# A nanobody against a cupin protein from Nonomuraea

The surface this nanobody covers is a stretch of β-strands and adjoining loops, where exposed nonpolar side chains lie among charged ones. It belongs to a quercetin dioxygenase-like cupin family protein from Nonomuraea. All structures and outcomes described here are computed, and none has been measured.

Target sequence: MTEHGDIQMLQVDEVEAVEVATGIVRRGLPVTEWARGWMYDFAPGAEWPEVDVHEGEERYYVVSGEFIDNGRRLGPGSYVVFAPGSAHRPRTETGARMLGISILPR

Starting nanobody: EVQLVESGGGLVQPGGSLTLSCAASGFTVRLYVMAWYRQAPGKKRELVAGILYNGRTEYMDSVKGRFTISRDNAKNSVYLQMNSLRAEDTAVYYCARVFEFKPRGKLLVESWGQGTLVTVSS

Predicted starting complex, target first:
């Protein structure tokens, strides 16, 4: 139930973080029939636990720090789009935060 | 505000049955993984049953064939039918909204209900 009917508003840092893998915490953001939002924080040296292959489109924006992903260094302001079937395994040396969205199949 | 409210707990004899209910508000249960966990005195909270957004269900080995998780999307509710109850099923049962972390097939709880007590007395 949203505060303004079908509008959902929140402060991301108030969402409970859950550790999904060593050094990686997730905040689950609102889900609709069309998309799922998320915020990931990676501690220094953290790496996604395995190659991640996307069933649907995903996008992320680097909020802070630097990710190393598919041979590229991605600092704050980087915006990445992953088409369905694409693969990656992000990591960071210094710590980093990404805000993302997963597009759900219709 | 996300809320999960369990009900249906109580005192039951071994071999008996109970149905637990979890009424959810602040989100749509169909869009999430939902699960029941339990915590017996002096033990850690453990997963009992889960239902994924696509309807697939998973159960701990000790309850397979005895417990059934289901949901009613129109009532925004999740249920746990418990049959053939045993003394070791005595615990506080919690409804949970869960994230499935695919890389390890891991279920991670985002929100907990307050719990409902099930006592199976021998």
């Amino acid at each position: 139930m949203t505060e303004h009917g079908d509008i959902q508003m929140l402060q991301v840092d108030e969402v409970e973080a859950v550790e999904v893998a060593t050094g990686i915490v997730r905040r689950g953001l609102p889900v609709t029939e069309w998309a799922r939002g998320w915020m990931y924080d990676f501690a220094p040296g953290a790496e996604w636990p395995e190659v991640d292959v996307h069933e649907g489109e995903e996008r992320y924006y680097v909020v802070s720090g630097e990710f190393i992903d598919n041979g590229r260094r991605l600092g704050p302001g980087s915006y990445v789009v992953f088409a369905p079937g694409s693969a990656h395994r992000p990591r960071t040396e210094t710590g980093a935060r990404m805000l993302g969205i997963s597009i759900l199949p219709r | 505000e996300v809320q999960l409210v369990e009900s249906g707990g109580g005192l039951v004899q071994p071999g008996g049955s109970l149905t637990l209910s979890c009424a959810a508000s602040g989100f749509t249960v169909r869009l999430y993984v939902m699960a029941w966990y339990r915590q017996a005195p002096g033990k850690k909270r453990e997963l009992v049953a889960g239902i994924l957004y696509n309807g697939r269900t998973e159960y701990m080995d000790s309850v397979k064939g005895r417990f059934t998780i289901s949901r009613d999307n129109a009532k925004n509710s999740v249920y746990l039918q418990m049959n053939s109850l045993r003394a070791e099923d005595t615990a506080v049962y919690y409804c949970a909204r869960v994230f499935e972390f695919k890389p390890r097939g891991k279920l991670l709880v985002e929100s907990w209900g307050q719990g409902t007590l099930v006592t199976v007395s021998s």

Residues are numbered sequentially along each chain, without an antibody numbering scheme. At the start, the binder's CDR1 loop lies against target V31, T32 and E33. Its CDR3 loop spans target strand residues V18, V20, A21 and R26 and reaches the target loop at W48, P49 and E50. Every mutation is made in the binder and judged against the running best.

## In and beside the CDR1 contact

In trial 1, R30S scores about level with the starting design and is not kept. Binder R30 forms a salt bridge with target E33, whereas serine makes no lasting contact. The ion pair may be worth little because water competes for both charges.

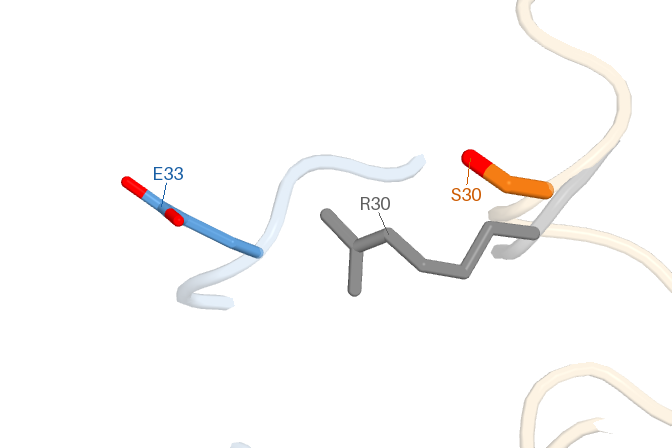
R30S beside target E33, with the old side chain in gray, the new one in orange and the target residue in blue. In every panel, a dashed line is a polar contact in that particular model; the text counts only contacts that most of the models share.

Trial 2, V33I, is predicted to bind better and becomes the running best. Neither side chain at this CDR1 position is in steady contact with the target, but neighbouring binder Y32 gains a hydrogen bond to the backbone of target V31. The extra carbon may act indirectly, by adjusting how the loop sits.

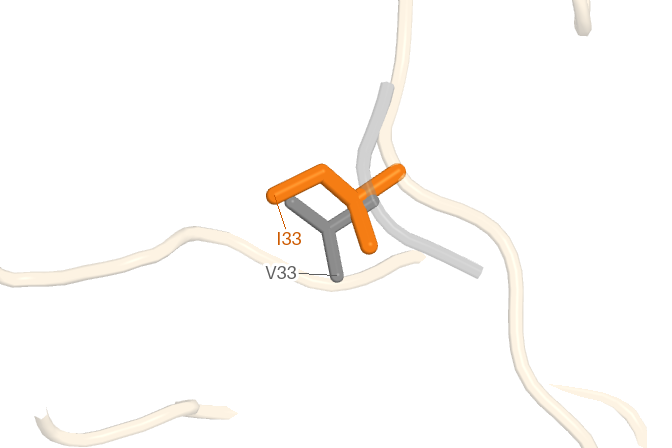
V33I, with no target residue near enough to be drawn.

## CDR3 across the strands and the tryptophan loop

F101W, in trial 3, scores below the running best. Binder F101 rests against target V20, A21, W48 and P49, a nonpolar patch well suited to a phenyl ring. Tryptophan keeps these contacts and adds a hydrogen bond to target Y40, so the contacts alone do not explain the decline. The larger ring may fit less comfortably.

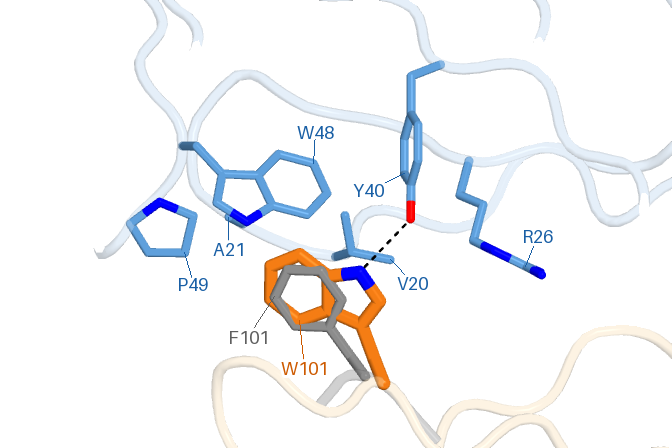
F101W among target V20, A21, R26, Y40, W48 and P49.

In trial 4, E110S makes the nanobody far less likely to bind, by the model. Binder E110 pairs with the positive charge of target R26, and with serine there, no reliable placement of the binder emerges. A short, neutral side chain cannot replace this salt bridge, which appears to matter much more than the one at binder R30.

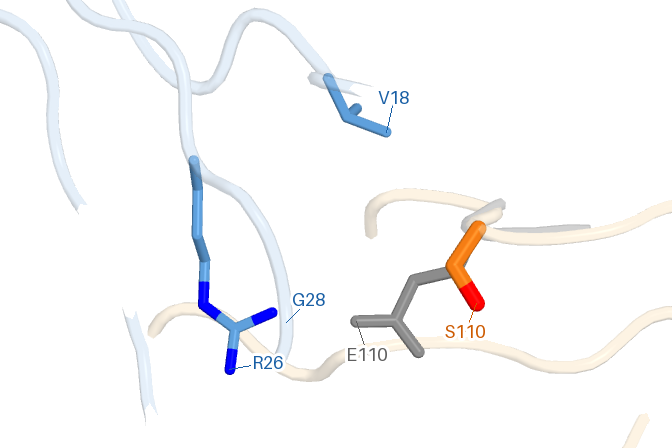
E110S laid onto the earlier design's pose, near target V18, R26 and G28.

Trial 5, P103F, is predicted to bind far worse. Binder P103 lies against target W48 and E50, and proline rings often pair well with aromatic faces. The variant's position on the target is uncertain, though a plausible cause is that phenylalanine changes both the fit and the shape of the loop.

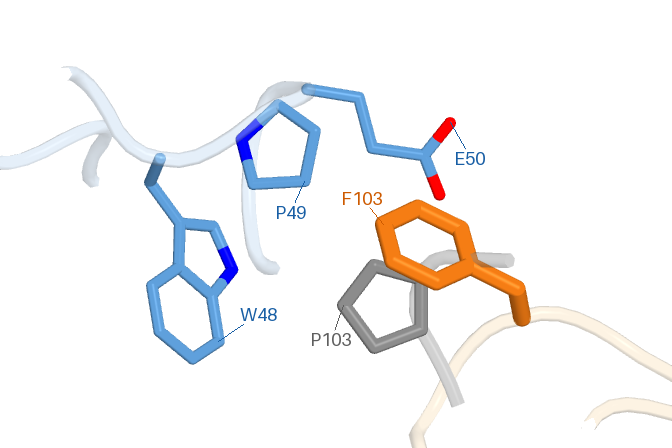
P103F beside target W48, P49 and E50.

P103H, in trial 6, scores far below the running best. Histidine offers a smaller, more polar ring than phenylalanine, yet no dependable arrangement replaces proline's packing on target W48 and E50. Simply having a ring seems insufficient.

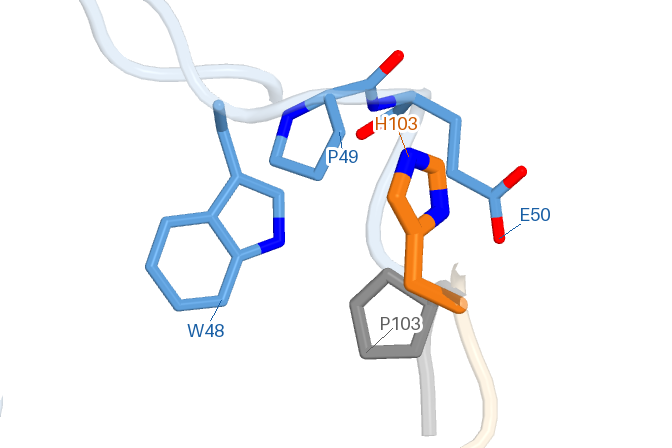
P103H laid onto the earlier design's pose, with target W48, P49 and E50.

In trial 7, P103G is expected to hurt binding greatly. Glycine holds no steady contact with the target, and binder Y32 also loses its hydrogen bond to target V31. Excess bulk cannot explain this result. Together, the three substitutions suggest that proline supplies both a compact packing surface and a backbone constraint.

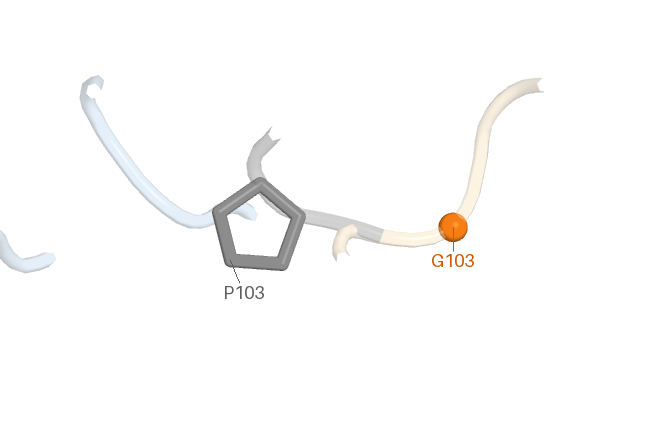
P103G with the old binder laid onto the new pose and no target residue within drawing distance.

## Aromatic side chains in CDR3 and CDR1

Trial 8, F101E, leaves the design far less likely to bind, by the model. The phenyl ring that covers target V20, A21, W48 and P49 is gone, and the binder cannot be placed with confidence. Burying a carboxylate on this nonpolar patch would probably cost hydration and return little.

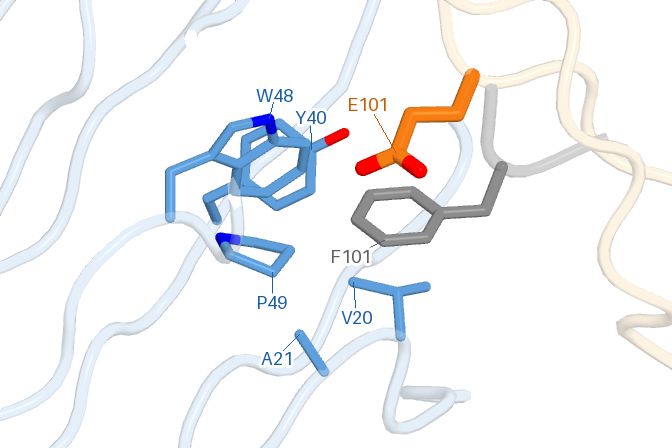
F101E with target V20, A21, Y40, W48 and P49.

Y32W, in trial 9, scores far below the running best. Binder Y32 both leans on target V31 and hydrogen-bonds to its backbone, while the variant has no well-defined docking. Tryptophan is bulkier and carries its donor group elsewhere, so it may be unable to do both jobs.

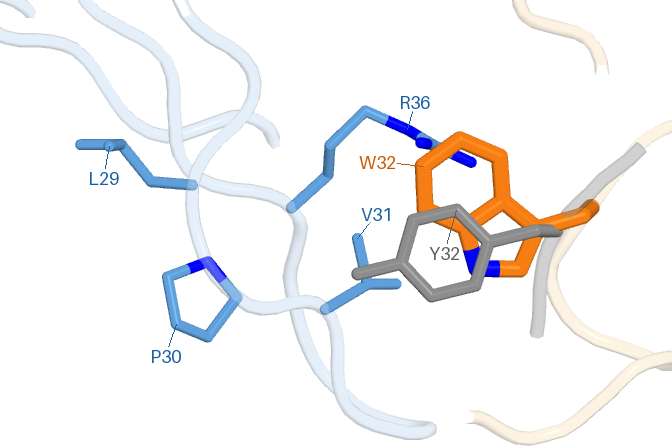
Y32W near target L29, P30, V31 and R36.

In trial 10, F101Y is predicted to bind far worse. Only a hydroxyl is added to the ring that meets target V20, A21, W48 and P49, yet the modelled pose becomes unreliable. Taken with tryptophan and glutamate, this suggests a site that tolerates neither extra size nor polarity. The running best still carries V33I alone.

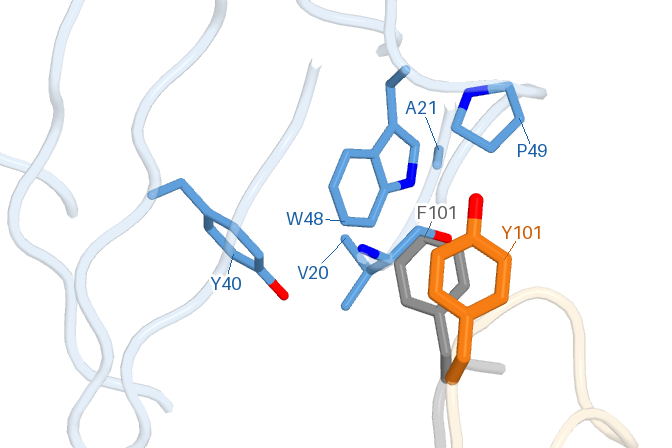
F101Y among target V20, A21, Y40, W48 and P49.

## CDR2 and CDR1 at the loop around target E33

Trial 11, Y53R, is expected to help binding and joins V33I in the running best. The CDR2 tyrosine only grazes target R36, while arginine lightly brushes target V31, T32, E33 and L104. A positive charge near target E33 may be favorable, but such faint contacts leave the reason uncertain.

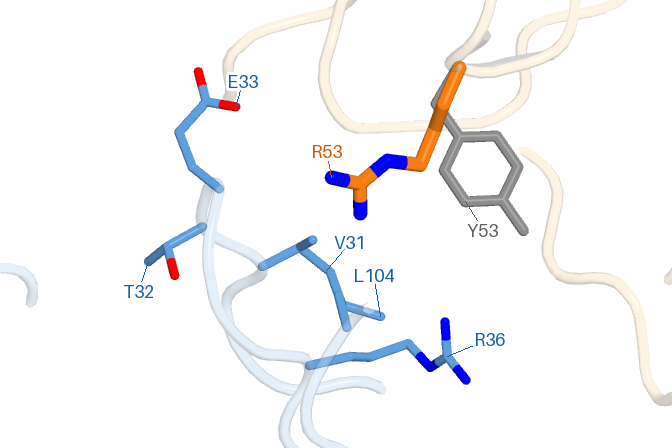
Y53R with target V31, T32, E33, R36 and L104.

L31F, in trial 12, leaves predicted binding essentially unchanged, and leucine stays. Both side chains rest on target V31, T32 and E33, so this CDR1 position seems to accept a larger nonpolar group without reward. Elsewhere, binder R104 loses contact with target A21.

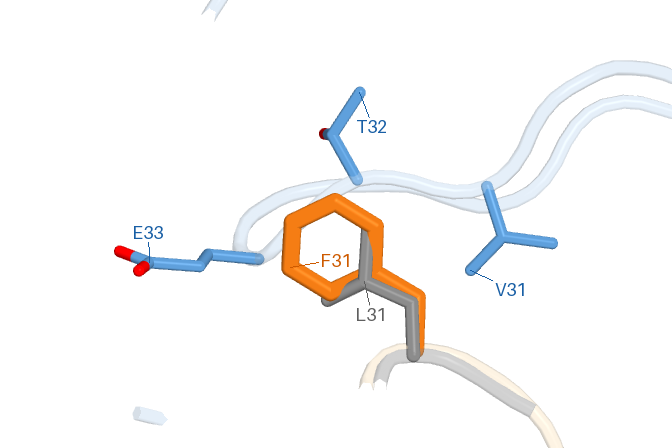
L31F against target V31, T32 and E33.

## The flanks and base of CDR3

In trial 13, R104W scores below the running best. Binder R104 lies against target A21 and P49, whereas tryptophan reaches only P49. The rigid ring may follow this surface less well than flexible arginine. The lost A21 contact is unlikely to be the whole reason, since it also disappears with L31F at no evident cost.

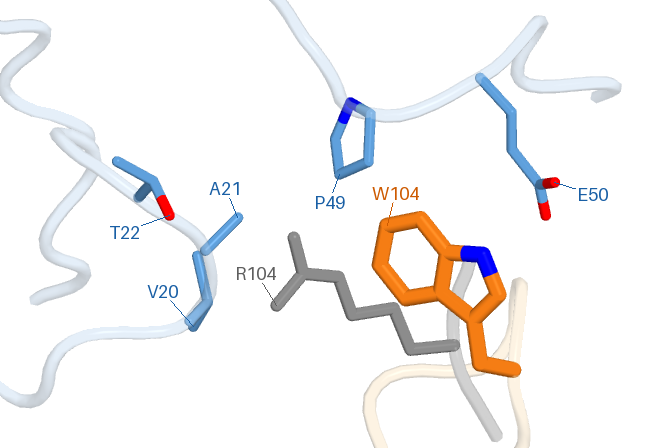
R104W near target V20, A21, T22, P49 and E50.

Trial 14, L108N, is predicted to bind far worse. Leucine covers target V18 and V20, but polar asparagine touches only V20, and the binder shifts. Binder F99 picks up target G28 and W38, and binder E100 forms a salt bridge with target R26. Meanwhile, binder F101 leaves target V20, W48 and P49. The new contacts apparently cannot make up for displacing that ring.

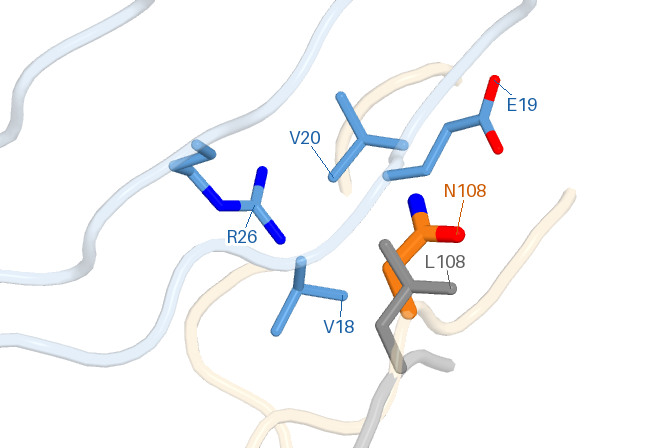
L108N beside target V18, E19, V20 and R26.

With V98A, in trial 15, the design is more likely to bind, by the model, and the mutation is carried forward. Neither residue makes steady contact with the target. However, binder F99 gains packing on target V18 and V20, and binder P103 on target P49, while binder R104 leaves target A21. A smaller side chain at the base of CDR3 may let the loop settle more closely.

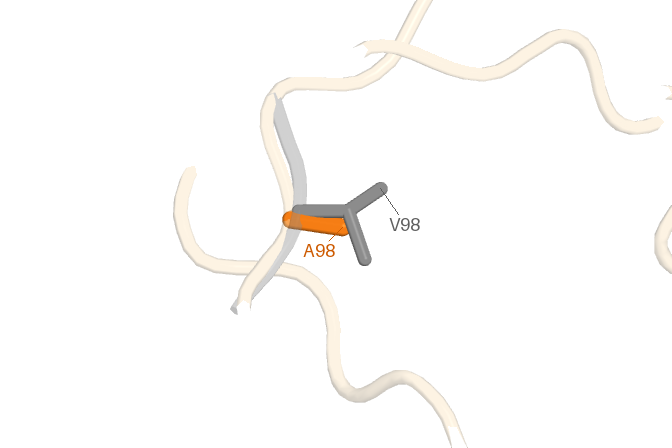
V98A, with no target residue close enough to appear.

## Where CDR1 and CDR2 meet the target

In trial 16, L31D is expected to hurt binding and is not kept. Aspartate retains leucine's contacts with target V31 and T32 but loses E33. The salt bridge from binder R30 to target E33 also disappears, as do the hydrogen bonds that binder R53 makes to the backbone of target T32 and E33 in the running best. Repulsion between the new carboxylate and target E33 is a likely cause.

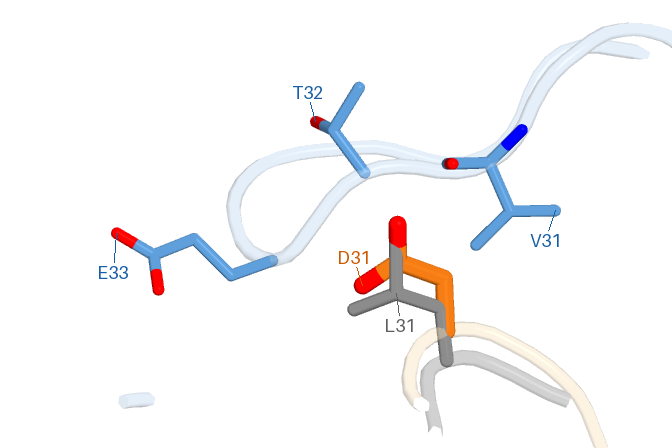
L31D next to target V31, T32 and E33.

## The interface as a whole

The best design overall is V33I/Y53R/V98A. It scores far above the starting nanobody, and its interface is predicted with moderate confidence.

Final sequence: EVQLVESGGGLVQPGGSLTLSCAASGFTVRLYIMAWYRQAPGKKRELVAGILRNGRTEYMDSVKGRFTISRDNAKNSVYLQMNSLRAEDTAVYYCARAFEFKPRGKLLVESWGQGTLVTVSS

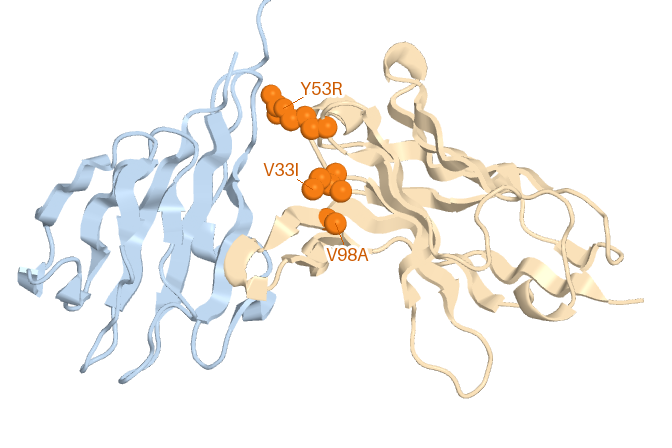
The final complex, with the target in pale blue, the binder in pale orange and the side chains of V33I/Y53R/V98A as orange spheres.

The predictions favor a CDR3 that fits closely over the target's nonpolar patch: phenylalanine at binder position 101, proline at 103 against target W48, and leucine at 108 on target V20. They also favor glutamate at binder 110, paired with target R26. Binder F99 adds packing and binder K102 forms a salt bridge with target E55, though neither is tested by mutation.

At the target loop from V31 to E33, the preferred binder residues are tyrosine at 32, arginine at 53 and a nonpolar side chain at 31, while R30 appears replaceable. Binder I33 and A98 show that small changes just behind the contact surface can also improve predicted binding. The changes to avoid are larger or more polar groups at binder 101, replacement of the proline at 103, loss of the acid at 110, a polar residue at 108, an acid at 31, and tryptophan at 32 or 104.